Student: The target is a bacterial transglycosylase SLT domain protein, with this sequence: MGRLPQFAALAAFAFLALAPTGAQACWEEAAKRYGISADLLYAIARVESNLNPLAVNRSHVRRTGSYDIGLMQINSGHLRTLSRHGIREADLFEPCTNIHVGAWLLADSFSRRGATWDAVGAYNAACSQLRGQDCAEARAKYAWRVYRQLPRQRGPRSSSQTVSTVATPGLMSARVSP
The starting minibinder is: DIEDDIDYLRWKLYMMKDEYKELKSELKEDPGDKDAKEDLKELLKEVKKNKKKLRKALEEAGSEEAEEIMSQFDDVKE

Tutor: Every structure and effect we discuss is computed by a model, and none is measured.

Student: What does the binder edit Y8F do?

Tutor: Predicted affinity falls. Y8, in the binder's first helix, hydrogen-bonds to target E137 and rests against A140, K141 and W144. Phenylalanine keeps the ring but lacks the hydroxyl, and the model cannot place this candidate reliably. That suggests the hydrogen bond matters.

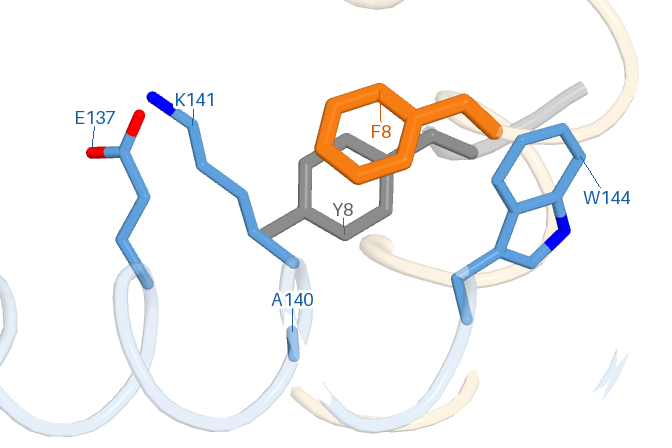
Y8F beside target E137, A140, K141 and W144, with the old side chain gray, the new one orange and target residues blue. Here and below, any dashes link polar atoms that lie close in one sampled model; the discussion ignores those that don't recur across predictions.

Student: What about D18Y, further along that helix?

Tutor: Predicted binding is weaker. D18 hydrogen-bonds to target S160, including its backbone. A bulky tyrosine may be unable to reproduce those bonds, though its placement is too uncertain to tell.

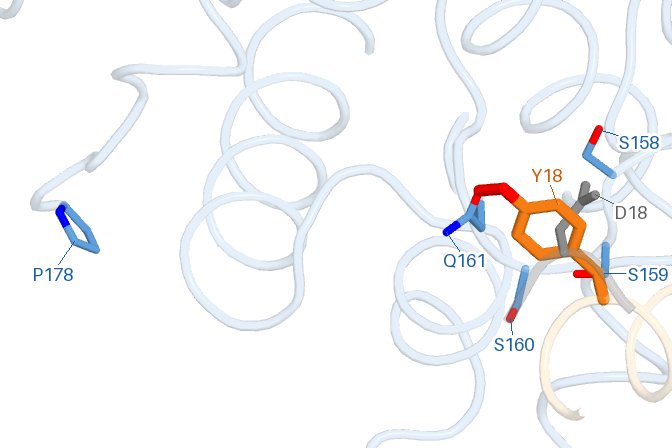
D18Y near target S159, S160 and Q161.

Student: Suppose D4A, W11R and E46S go in together.

Tutor: That candidate is predicted to bind more weakly. Originally, binder D4 forms a salt bridge with target R148, W11 lies against W117, A143, W144 and Y147, and E46 hydrogen-bonds to Q133. Putting a charged arginine into a largely aromatic patch is a plausible cost, but no dependable pose emerges and the edits cannot be separated.

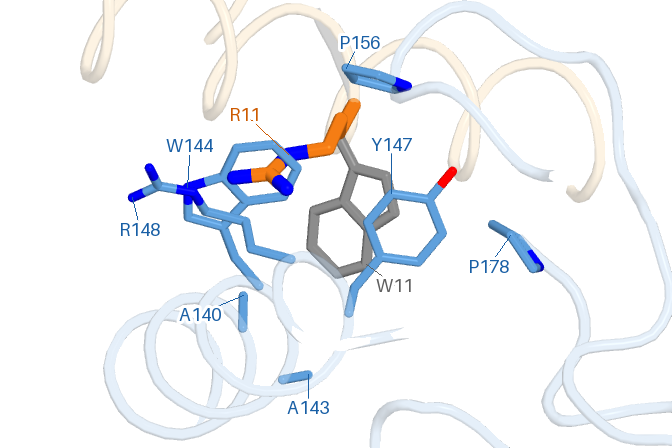
W11R overlaid on the earlier pose, near target A143, W144 and Y147.

Student: And D4F, Y8Q and K49V?

Tutor: Predicted affinity drops, and the binding arrangement is unclear. The binder gives up the charge that pairs with target R148 and the ring that lies on W144, while K49, in the second helix, only grazed Q133. Any of the edits could contribute. The starting design remains the running best.

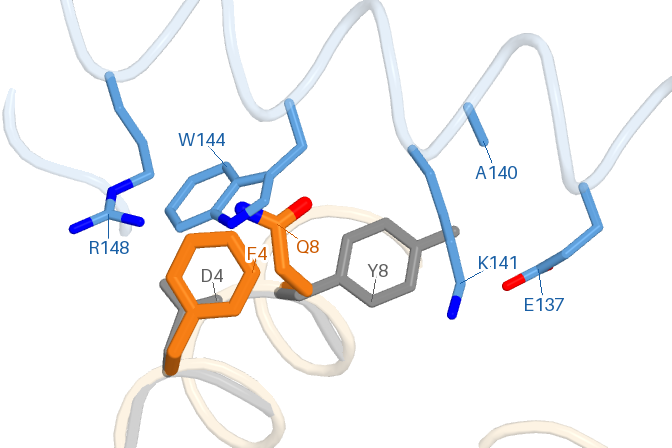
Y8Q and D4F overlaid on the earlier pose, with target E137, W144 and R148.

Student: What happens with R10V?

Tutor: Predicted affinity rises. R10, in the first helix, had no stable contact, whereas valine nestles against target P156 and R157. The binder shifts, so that its E3 forms a salt bridge with R157, I6 leans on R157 and D7 meets P156. Removing a positive charge probably eases the approach to that arginine, and valine suits the nonpolar proline ring. This becomes the running best.

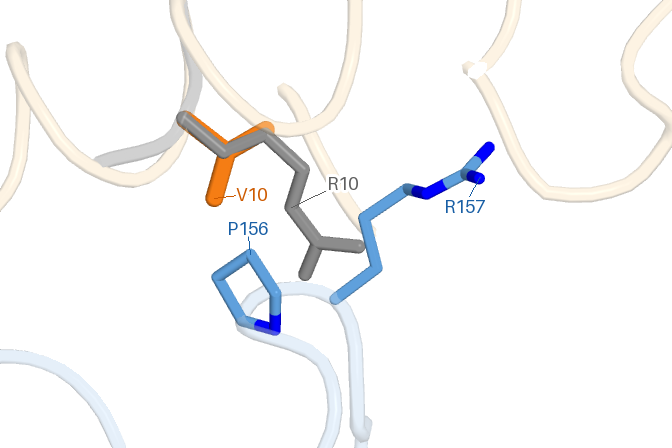
R10V beside target P156 and R157, with the old binder overlaid on the new pose.

Student: On that background, how does D7S fare?

Tutor: Predicted binding is much weaker. Binder D7 sits against target W144 and P156 and makes a salt bridge with R157. Serine has no charge to offer, which may explain why the model finds no convincing pose.

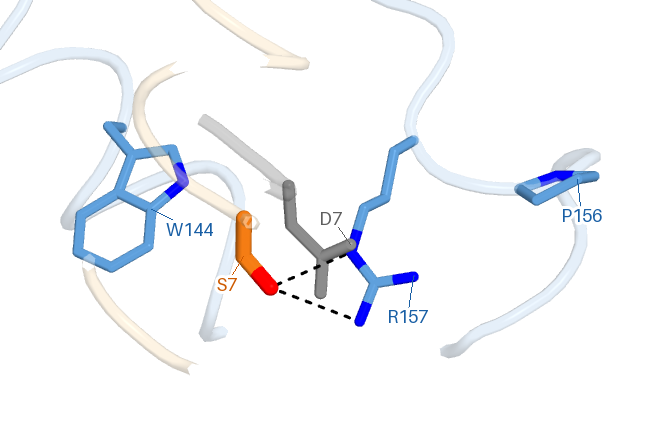
D7S among target W144, P156 and R157.

Student: How about E3F, Y8A and D18K?

Tutor: Predicted affinity falls sharply. Binder E3 paired with target R157, Y8 supplied both packing and the E137 hydrogen bond, and D18 by now only brushed V166. The new residues have no trustworthy placement. Losing the charge and the ring together could be responsible, but neither is isolated.

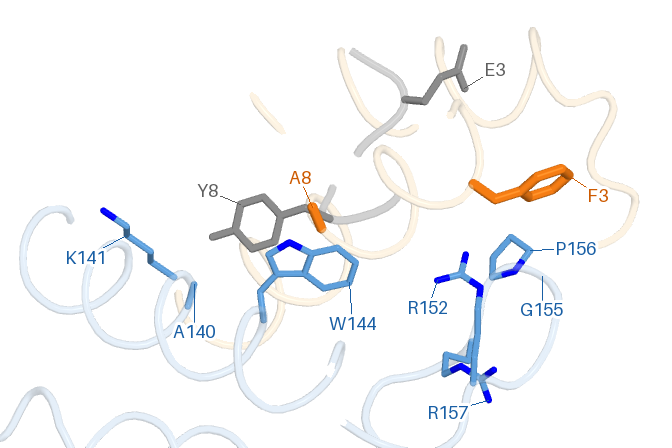
Y8A and E3F, with target K141, W144 and R157.

Student: What do K12L, D18V and E68I do?

Tutor: The candidate is predicted to bind more weakly. Binder K12 had a salt bridge with target E137, while leucine merely skims A140. V18 gains packing against P169, and position 68, in the third helix, loses a faint touch on S159. The pose moves and Y8 also loses its bond to E137, so leaving that glutamate without either partner is a likely cost.

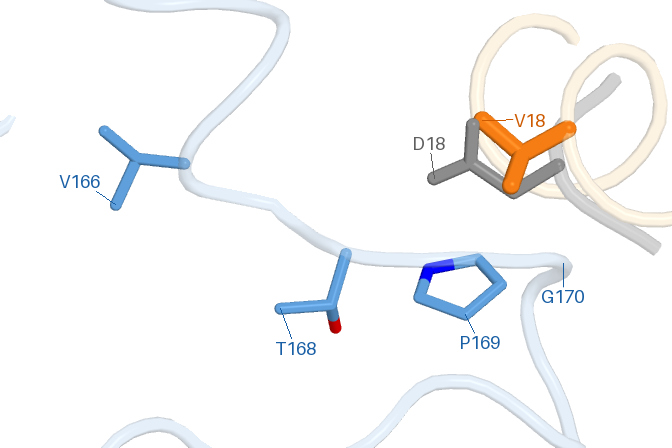
D18V near target V166 and P169.

Student: And the combination D7E, Y8Q and V10F?

Tutor: Predicted binding weakens greatly, with no reliable pose. These first-helix positions together covered target E137, W144, P156 and R157. The edits lengthen an acid, remove a ring and enlarge a compact side chain, so the loss cannot be assigned to one.

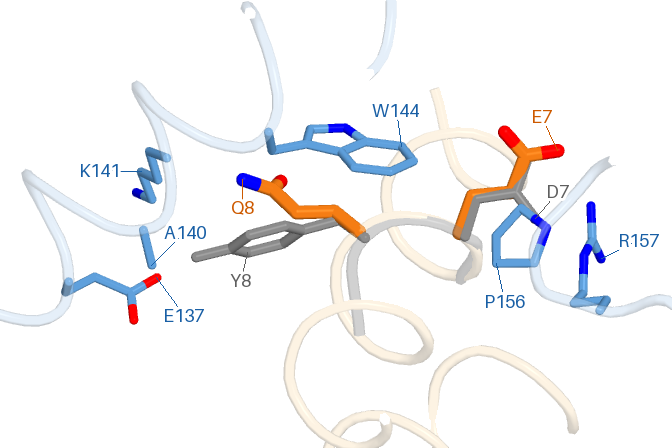
D7E and Y8Q overlaid on the earlier pose, near target E137, W144 and R157.

Student: What does D7E do alone?

Tutor: Predicted affinity falls. Glutamate still touches target W144 but loses P156 and the R157 salt bridge. As the binder shifts, its E3 and I6 leave R157, and V10 leaves P156. Taken with D7S, this suggests the position needs both aspartate's charge and its short reach. The running best still carries only R10V.

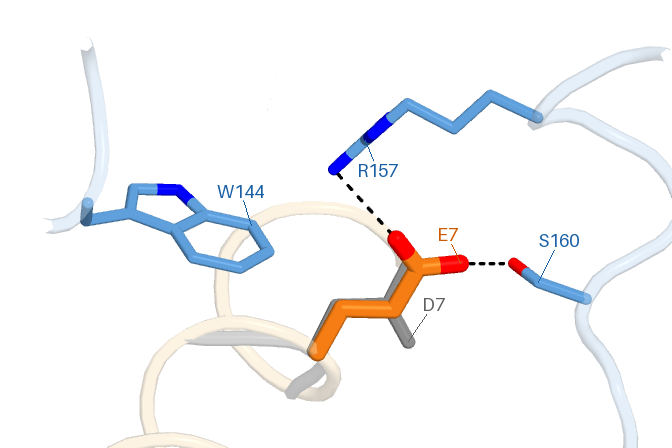
D7E with target W144 and R157, the old binder overlaid on the new pose.

Student: What about W11F?

Tutor: It is predicted to bind much more tightly. Phenylalanine keeps tryptophan's contacts with target W117, A143, W144 and Y147, dropping P156. The binder resettles, bringing its I2 onto W144 and E3 onto K141, though close to the like-charged E137. The E3–R157 and D4–R148 salt bridges go, as does V10's contact with R157. The smaller ring may seat better, but this mixed exchange does not explain the size of the gain. W11F joins the running best.

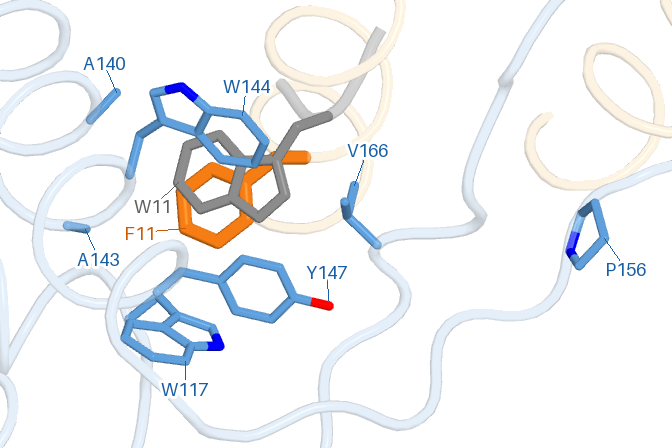
W11F among target W117, A143, W144 and Y147.

Student: What comes of D18V, E46S and E65D?

Tutor: Predicted binding is stronger. Binder D18 had no lasting contact, and valine lightly touches target T116. In the second helix, S46 hydrogen-bonds to Q133, where glutamate now only packed. Loop position 65 loses glancing contacts with R157 and S159, and a shift returns V10 to R157. The hydrogen bond may help, but the credit is shared, and D18V and E46S each appeared in a candidate with weaker predicted binding. All three are carried forward.

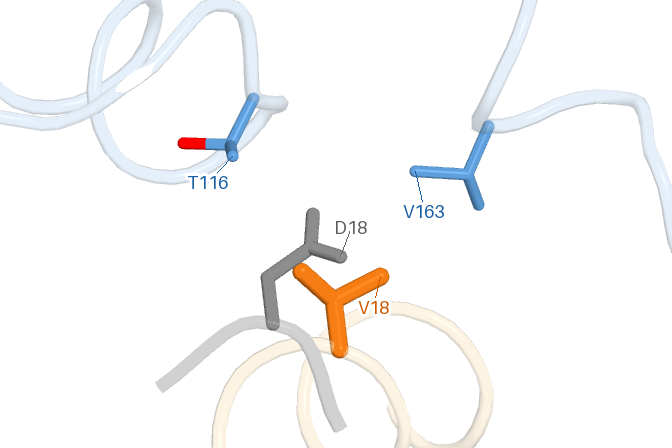
D18V near target T116 and V163.

Student: How do E3D, F11Y and V18I fare?

Tutor: Predicted affinity drops steeply, and the pose is uncertain. Binder E3 had a salt bridge with target K141, which a shorter acid might miss. Tyrosine adds a hydroxyl where F11 met largely nonpolar surfaces, and isoleucine enlarges a residue that just reached T116. Which matters most is unresolved.

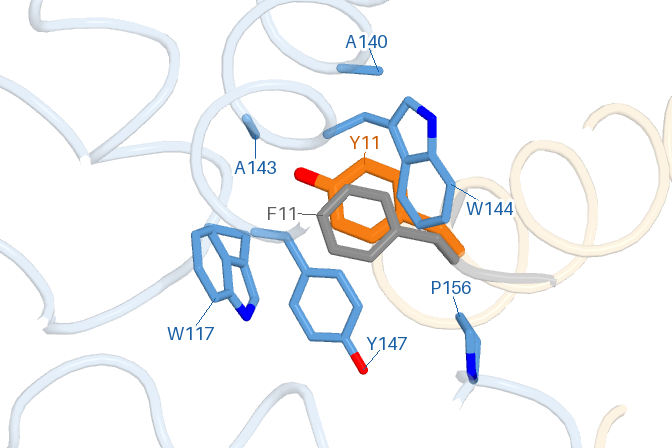
F11Y overlaid on the earlier pose, among target W117, W144 and Y147.

Student: And E3Q, I6L and V18A?

Tutor: This candidate is predicted to bind more weakly. The edited positions lose their contacts with target K141, R157 and T116, respectively. In the shifted pose, binder D4 regains R148, but I2 leaves W144, Y14 leaves V163 and D7 loses its R157 salt bridge. The recovered pair apparently cannot offset these losses.

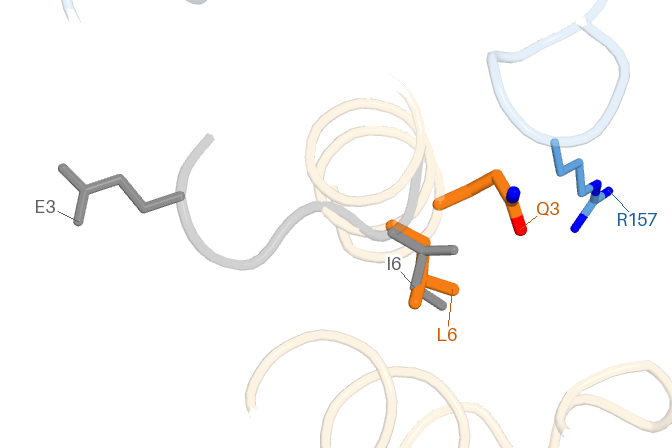
E3Q and I6L with target R157, the old binder overlaid on the new pose.

Student: What does D35A do?

Tutor: Predicted affinity is essentially unchanged. Neither residue at this second-helix position makes steady contact with the target, which fits that result. The running best stays as it is.

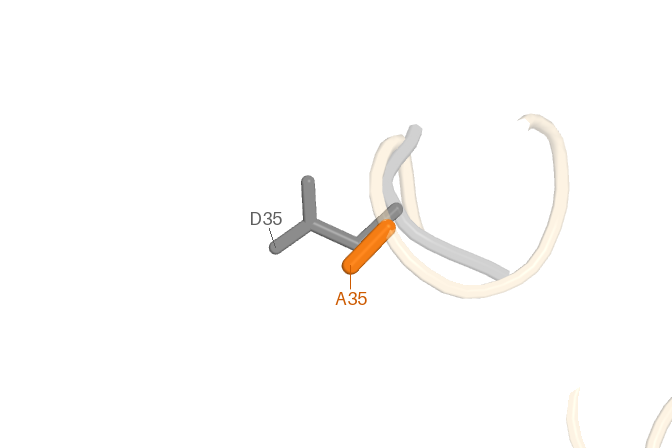
D35A, with no target residue close enough to be drawn.

Student: Which design is best overall?

Tutor: The one with R10V, W11F, D18V, E46S and E65D. It has a confidently modelled interface and is predicted to bind far more tightly than the start. Its sequence is: DIEDDIDYLVFKLYMMKVEYKELKSELKEDPGDKDAKEDLKELLKSVKKNKKKLRKALEEAGSEDAEEIMSQFDDVKE

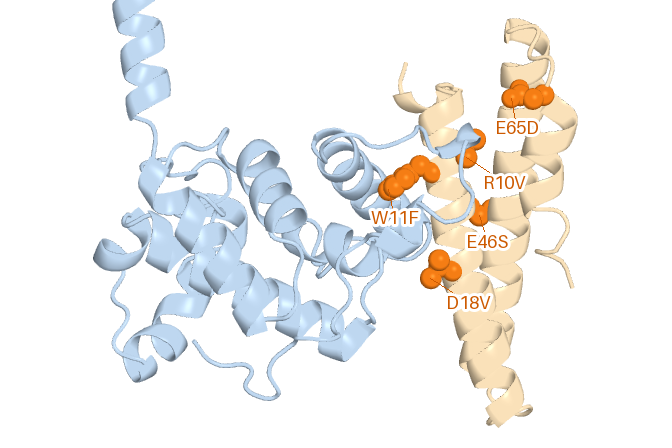
The final complex, with the target pale blue, the binder pale orange and side chains that differ from the start as orange spheres.

Student: So what does this target want from a binder?

Tutor: The predictions favor an interface carried by the binder's first helix. They prefer phenylalanine to tryptophan at 11, against target W117, A143, W144 and Y147. They favor tyrosine at 8 for packing and bonding to E137, a short acid at 7 for R157, and a compact nonpolar residue at 10 against P156 and R157.

With less direct evidence, they support binder K12 pairing with target E137, E3 pairing with K141 and S46 bonding to Q133. Binder I2, I6, Y14, M15 and I69 add packing around these.

They argue against removing the hydroxyl at binder position 8, neutralizing or lengthening the acid at 7, and keeping arginine at 10. Arginine and tyrosine at 11 also look unfavorable, though both appear only alongside other edits.